The target is an HTH asnC-type domain-containing protein.

Target sequence: MSLGPFDRALLDAVQRDASTSQIDLGVQVNLSSAAVNRRLKKLTQDGVIQRTVAQVDPLALGYTLTVITEVEVENERLDLLDAMKRTFMACPQVQQCYYVAGACDFVLIMLVRDMAQYTQLTRELFFQSNNVKRFKTLVSMSNVKTGLQERRQPFMPQHGQASPRSCLEPRGELEQLGVEMLDGVPVVLVVSPFGGGVFEVVQ

Starting minibinder sequence: PNYGIEGYEIDTTRLEDGYNVVLTVYYYDADDPDAPLESDSIEEVFPTADQVRDFTLRVGPIMQAMLDEHNS

A model of the two together, with the target as the first chain:
Amino acid sequence: MSLGPFDRALLDAVQRDASTSQIDLGVQVNLSSAAVNRRLKKLTQDGVIQRTVAQVDPLALGYTLTVITEVEVENERLDLLDAMKRTFMACPQVQQCYYVAGACDFVLIMLVRDMAQYTQLTRELFFQSNNVKRFKTLVSMSNVKTGLQERRQPFMPQHGQASPRSCLEPRGELEQLGVEMLDGVPVVLVVSPFGGGVFEVVQ
Amino acid sequence: PNYGIEGYEIDTTRLEDGYNVVLTVYYYDADDPDAPLESDSIEEVFPTADQVRDFTLRVGPIMQAMLDEHNS
């Protein structure tokens, strides 16, 4: 899929502020409002624009803890890995899940109310699985600037990936938390995959 | 000294007859934010997953004791 300069300018503008009117977008990018409408519809239909969601403060909803969990498997058989992926995808507290190369096989980004909730989830996610050899739980005691505190920067994962969509559409009470592109505010997360991770707090 | 807890990790490894658990606590120097992080670790083996989860629930007080010692 090839994006022209007008499409790129529109995508930049909507990532900064999705509430900008199509008239104002047209002024910003030198298009008529009709051309803006047509281009945005096509970008959405083509899957370049995946979704628009509200940013919600997780603390206001009682979610106080972000946990990074690195998981090492016993057996890399595809059917076992697929079963694990389904388990992680089904857990609303798992906001992101990455299948990675390196010292571990999965990296989970989890949002939980407290360590008691996390500990309860470890039964279903890690201990009941016969395929989890090792998991490492990385917890910061201080809240850092993340996508969870401010959603104003257009640096979020680019369009076209279903996995980010799954992480951005939690069910039930977590749908209000959706992890999404922030307009205008950078969120920086620094995680050591090996040495007992370090969250980079940006106040 | 004026250290705080930057973060922690709990490394749980399945063994043949139990679980090895390592708690590592990372400290920041509140008086020198550019200083490298310092750390302490404790390690224990538990026979059951329930005991690992019980330990995980108790890490708050354990880390506070570790921090108090690090600041002494």

No experiment stands behind the structures or binding outcomes described here; both are computed predictions.

From what the model says, histidine in place of the binder's Arg14, together with isoleucine in place of Leu57, likely diminishes binding greatly. In the starting design, Arg14 on the first strand lies against the target's Lys133, pairs with its backbone, and hydrogen bonds to the backbone of Ser129 and Val132. Leu57, on the binder's helix, rests on the target's Ala116 and Thr119. The candidate cannot be placed reliably on the target, so its contacts are unknown. Histidine lacks arginine's reach and isoleucine branches closer to the backbone than leucine, but their effects cannot be separated.

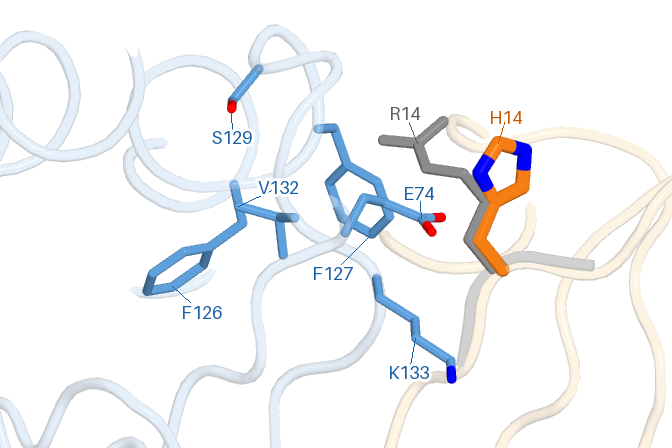
Histidine in place of Arg14, overlaid on the earlier pose near the target's Ser129, Val132 and Lys133, with the old side chain gray, the new one orange and target residues blue. In every panel, a dashed line is a polar contact in that particular model; the text counts only contacts that most of the models share.

If the binder instead carries methionine in place of Arg14 and valine in place of Thr56, it is predicted to bind less strongly. Methionine is long and flexible but cannot donate arginine's side-chain hydrogen bonds. Valine keeps the shape of Thr56, a helix residue that only grazes the target's Met115 and Thr119, while removing its hydroxyl. Again no dependable binding arrangement emerges, and either mutation could be responsible.

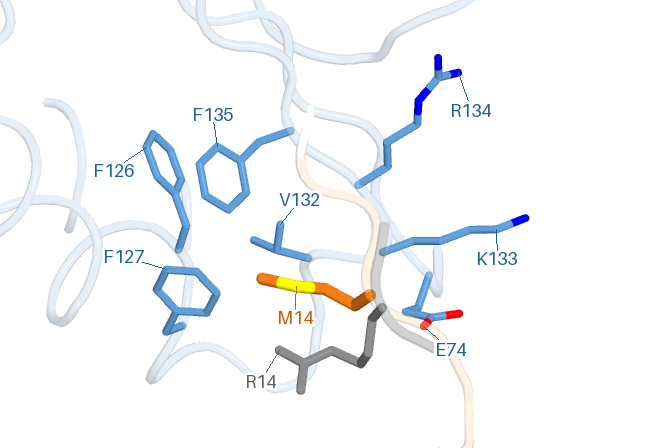
Methionine in place of Arg14, overlaid on the earlier pose near the target's Phe127, Val132 and Lys133.

Glutamate in place of Asp11, combined with histidine in place of Arg14, amounts to a predicted loss for binding. Asp11, on the first strand, forms a salt bridge with the target's Arg134 and lies against Lys136. Glutamate preserves that charge, yet the position of the binder becomes uncertain. Suspicion falls on the histidine, now common to two weaker candidates, although it has not been tested alone. The starting design remains the current lead.

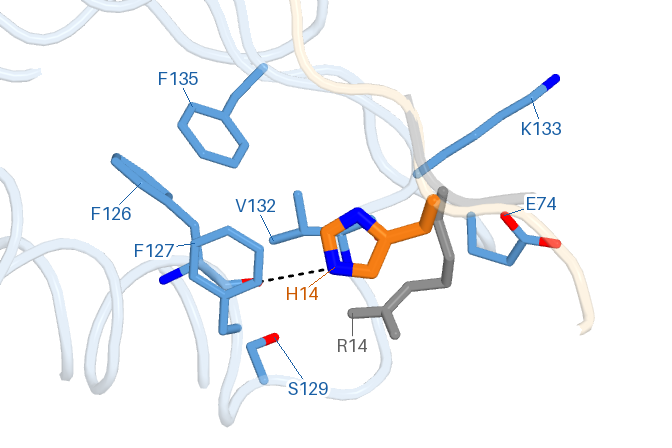
Histidine in place of Arg14, shown with the target's Phe127, Ser129, Val132 and Lys133.

Per the model, methionine in place of Arg53, with histidine in place of Leu67, probably boosts affinity substantially. Arg53, on the binder's helix, lies against the target's Thr119, Arg123 and Phe127, which puts its positive charge close to that of Arg123. Methionine keeps these contacts without the charge and also reaches Gln120, while the binder's Thr56 settles against Thr119. Position 67 has no stable contact with the target before or after. Relief of charge repulsion is therefore the likeliest explanation, though a contribution from His67 cannot be excluded. Both mutations pass into the current lead.

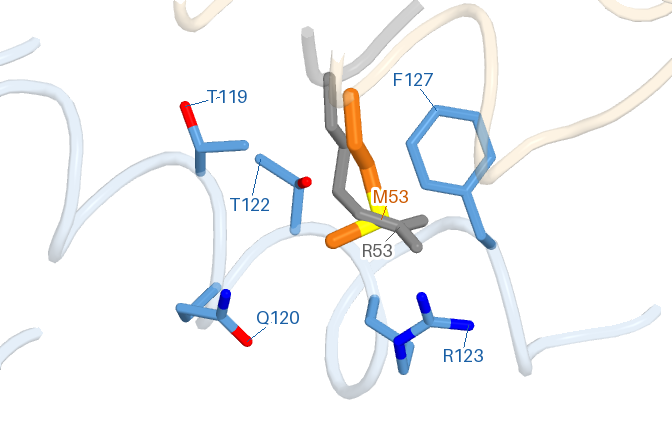
Methionine in place of Arg53, shown with the target's Thr119, Gln120, Arg123 and Phe127.

The model suggests that methionine in place of Ile10, together with tryptophan in place of Tyr19, likely diminishes binding. Position 10 retains its backbone hydrogen bond to the target's Thr137, and position 19, on the second strand, still meets the target's Phe127. The contacts thus do not explain the decline. Methionine may support a strand less well than isoleucine, or tryptophan may be too bulky for its site.

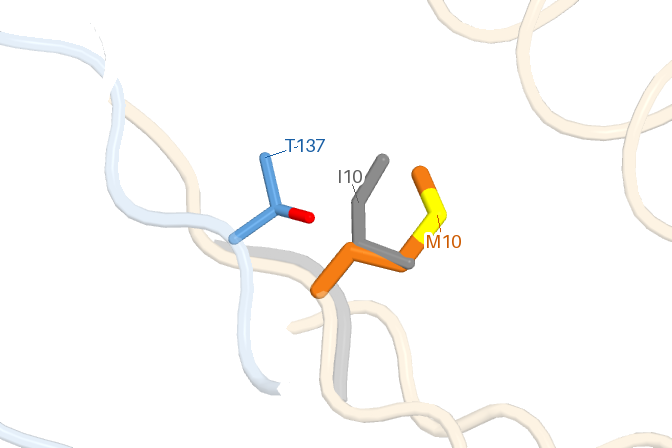
Methionine in place of Ile10, with the earlier binder overlaid on the new pose beside the target's Thr137.

With isoleucine in place of Thr12, the binder is expected to hold the target more strongly. This first-strand residue sits against the target's Phe127 and Phe135 and pairs with the backbone of Phe135, and isoleucine preserves all of this. It retains the branching that suits a strand while exchanging a hydroxyl for hydrocarbon, which plausibly matches the aromatic rings better. Elsewhere, the binder's Tyr8 gains a backbone hydrogen bond to the target's Val139, and Thr56 goes from resting on Thr119 to hydrogen bonding with it. This candidate becomes the current lead.

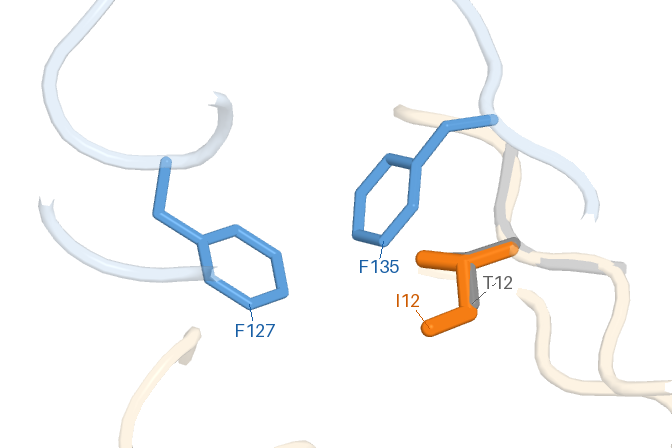
Isoleucine in place of Thr12, shown with the target's Phe127 and Phe135.

Valine in place of Met53 is, by the prediction, a large loss for binding. Valine still touches the target's Thr119, Arg123 and Phe127, but the binder's Thr56 gives up its hydrogen bond to Thr119 and instead leans on that residue and Tyr118. Being short, branched and less suited to a helix, valine probably fills this space less well than methionine. Nonpolar character alone appears insufficient here.

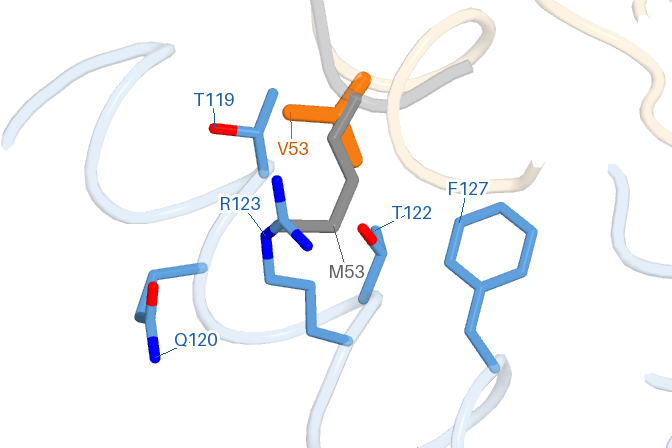
Valine in place of Met53, shown with the target's Thr119, Arg123 and Phe127.

According to the model, phenylalanine in place of Tyr19 probably leaves affinity about where it was. Either ring rests against the target's Phe127, which suggests that the tyrosine hydroxyl contributes little. The current lead keeps tyrosine.

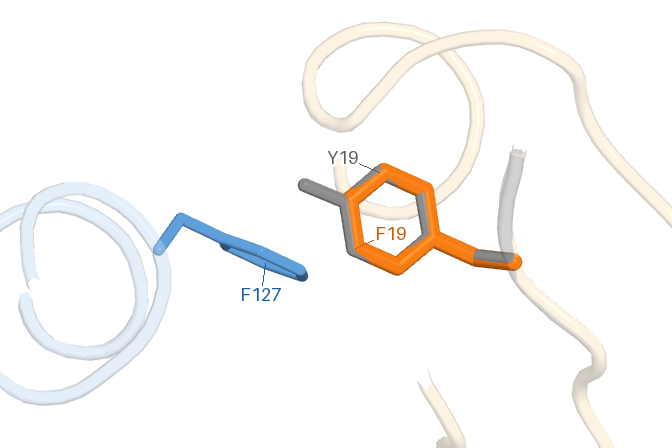
Phenylalanine in place of Tyr19, shown with the target's Phe127.

From the model's output, phenylalanine in place of Tyr8, together with arginine in place of Thr56, likely diminishes binding severely. In the current lead, Tyr8 lies against the target's Val139 and pairs with its backbone, while Thr56 hydrogen bonds to Thr119. No trustworthy complex is obtained for the candidate. Phenylalanine could in principle make the same contacts as tyrosine, so the more plausible cause is the long, charged arginine crowding a site that suits threonine, though the pairing leaves this unproven.

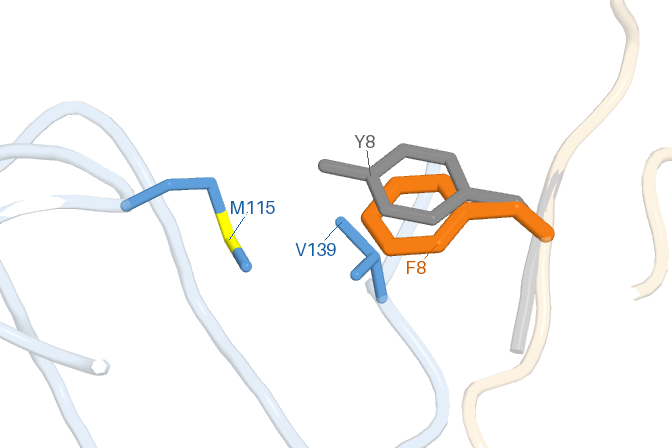
Phenylalanine in place of Tyr8, overlaid on the earlier pose near the target's Met115 and Val139.

If leucine is put in place of Ala49, the binder is predicted to bind much less strongly. Ala49, on the helix, sits against the target's Phe127. Leucine also touches that ring, but the binder shifts on the target and its Val52 loses contact with Phe127. The likely reading is that there is room for only a small side chain, and that extra bulk displaces the surrounding packing.

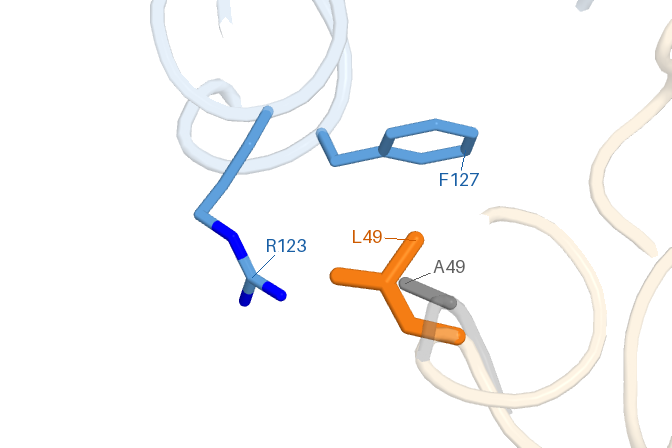
Leucine in place of Ala49, with the earlier binder overlaid on the new pose beside the target's Arg123 and Phe127.

Lysine in place of Ile10, combined with aspartate in place of Thr13, represents a large predicted loss for binding. Ile10 pairs with the backbone of the target's Thr137, whereas Thr13 only brushes Lys133 and Arg134 in the current lead. The model finds no convincing placement for this candidate. Both mutations exchange a branched, strand-favoring residue for a charged one, which may weaken the strand that pairs with the target, but neither can be blamed individually.

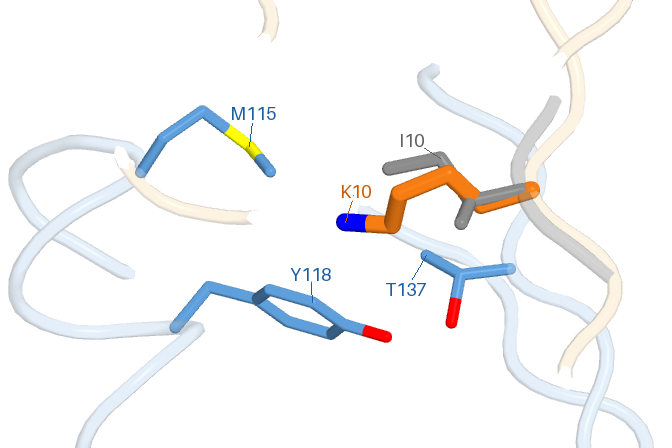
Lysine in place of Ile10, overlaid on the earlier pose near the target's Met115, Tyr118 and Thr137.

Per the model, serine in place of Gly7, with leucine in place of Met53, probably lowers affinity. Position 7, on the first strand, stays peripheral, skimming the target's Met141 and now Val139. Leucine keeps methionine's contacts with Thr119, Arg123 and Phe127, but the binder moves. Its Arg14 gains a hydrogen bond to the backbone of Phe127 and its His67 meets Met141, while Thr56 loses its hydrogen bond to Thr119. The result is consistent with position 53 preferring an unbranched chain, although serine may share responsibility.

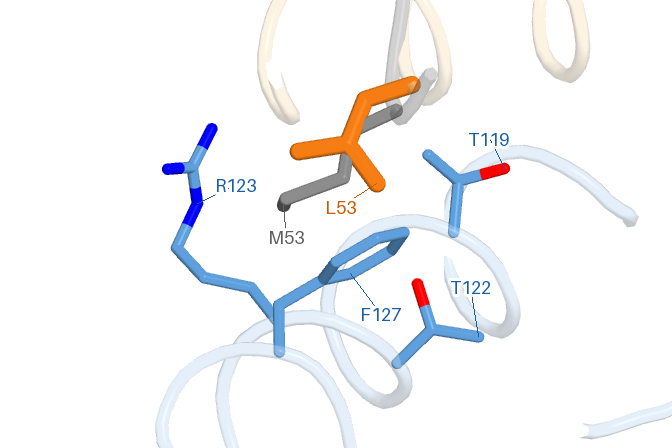
Leucine in place of Met53, with the earlier binder overlaid on the new pose beside the target's Thr119, Arg123 and Phe127.

The model indicates that glutamate in place of Asp11, together with asparagine in place of Asp50, likely has little effect on binding. Glutamate maintains the salt bridge to the target's Arg134 and the contact with Lys136, and now also lies along Arg134. On the helix, the salt bridge from Asp50 to the target's Arg123 becomes a hydrogen bond from asparagine. Both sites seem to tolerate conservative changes, unless the effects cancel, which adds to the suspicion on His14 in the earlier candidate containing Glu11. Neither mutation is retained.

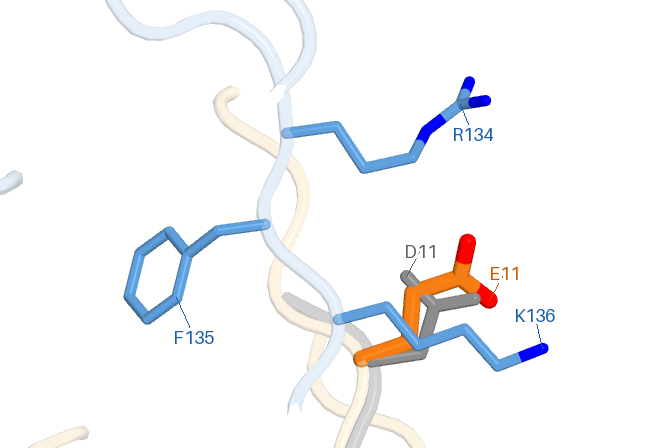
Glutamate in place of Asp11, shown with the target's Arg134, Phe135 and Lys136.

Given isoleucine in place of Tyr8 and leucine in place of Arg14, the binder is expected to bind about as strongly as the current lead. Isoleucine preserves both the backbone pairing and the packing with the target's Val139. Leucine preserves the same interactions with Lys133 but gives up the hydrogen bonds to Ser129 and Val132. Those bonds therefore appear dispensable, at least alongside Ile8, and their loss is probably not the whole story for the histidine and methionine candidates. The current lead is unchanged.

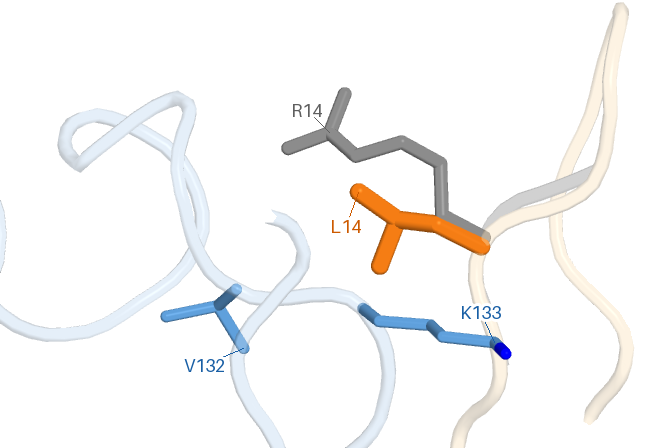
Leucine in place of Arg14, with the earlier binder overlaid on the new pose beside the target's Val132 and Lys133.

Aspartate in place of Tyr8, combined with aspartate in place of Glu9, comes out as a computed loss for binding. Asp8 no longer pairs with the target's Val139 and makes only glancing contact there. Asp9 keeps glutamate's salt bridge to Lys136 but no longer reaches Leu138. The binder's Met53 picks up contact with Gln120, while Thr56 loses its hydrogen bond to Thr119. Short, charged side chains probably serve poorly against this nonpolar end of the target strand, though the share of each mutation is unknown.

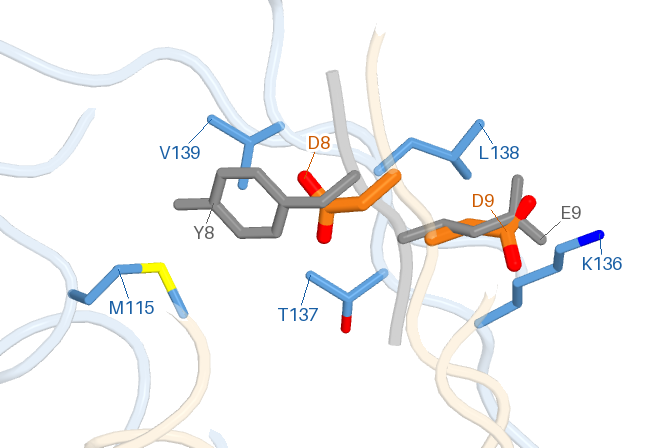
Aspartate in place of both Tyr8 and Glu9, shown with the target's Lys136, Leu138 and Val139.

According to the model, aspartate in place of Arg14 probably lowers affinity sharply. Arginine's contacts with the target's Ser129, Val132 and Lys133 give way to a complex too uncertain to interpret. Since leucine was tolerated, losing the positive charge is unlikely to be the sole cause. Aspartate favors strands poorly, offers little surface for packing, and may set a negative charge near the backbone oxygens that arginine engaged.

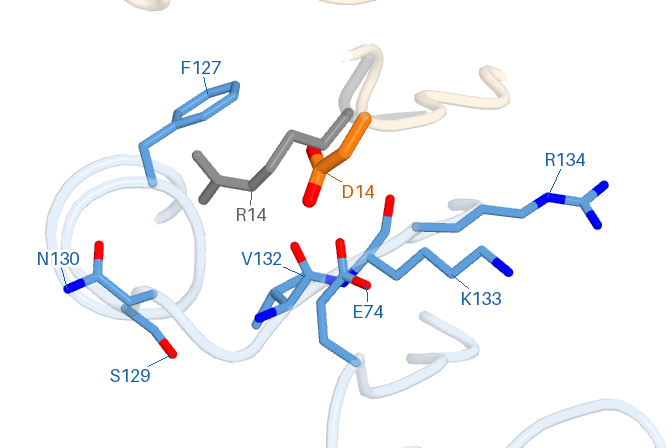
Aspartate in place of Arg14, overlaid on the earlier pose near the target's Glu74, Ser129, Val132 and Lys133.

The best design overall carries isoleucine in place of Thr12, methionine in place of Arg53 and histidine in place of Leu67. It is predicted to bind far better than the starting design, and its interface is modelled with confidence.

Final sequence: PNYGIEGYEIDITRLEDGYNVVLTVYYYDADDPDAPLESDSIEEVFPTADQVMDFTLRVGPIMQAMHDEHNS

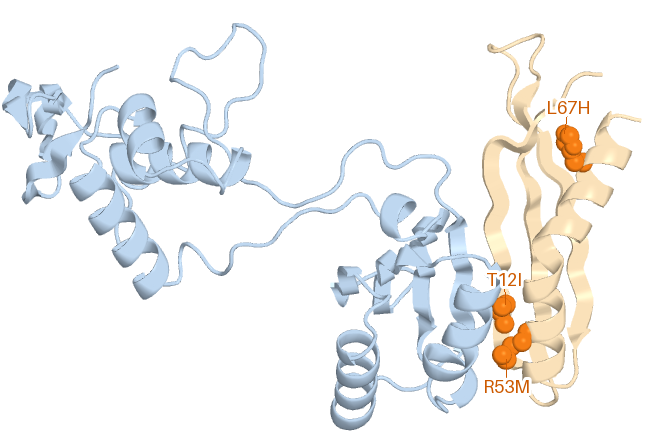
The whole final complex, with the target pale blue, the binder pale orange and the side chains that differ from the start as orange spheres.

The predictions favor a binder whose first strand pairs, through positions 8, 10, 12 and 14, with the target's backbone at Val139, Thr137, Phe135 and Lys133. Along that strand they favor tyrosine or isoleucine at 8, isoleucine at 10 and 12, and acidic residues at 9 and 11 facing the target's Lys136 and Arg134. Arginine suits position 14, and leucine is tolerated there alongside Ile8.

The other focus is the target's Phe127 and the helix that carries it. Here the predictions favor the binder's Ile12, tyrosine or phenylalanine at 19, a small Ala49, Val52 and a flexible, uncharged Met53 gathered around the ring. Aspartate or asparagine at 50 engages the target's Arg123, Thr56 hydrogen bonds to Thr119, and Leu57 rests on Ala116. The clearest things to avoid, each predicted to be costly on its own, are aspartate at 14, leucine at 49 and valine at 53. Paired mutations argue more tentatively against a positive charge at 53, arginine at 56, histidine or methionine at 14, and charged residues at 8, 10 or 13.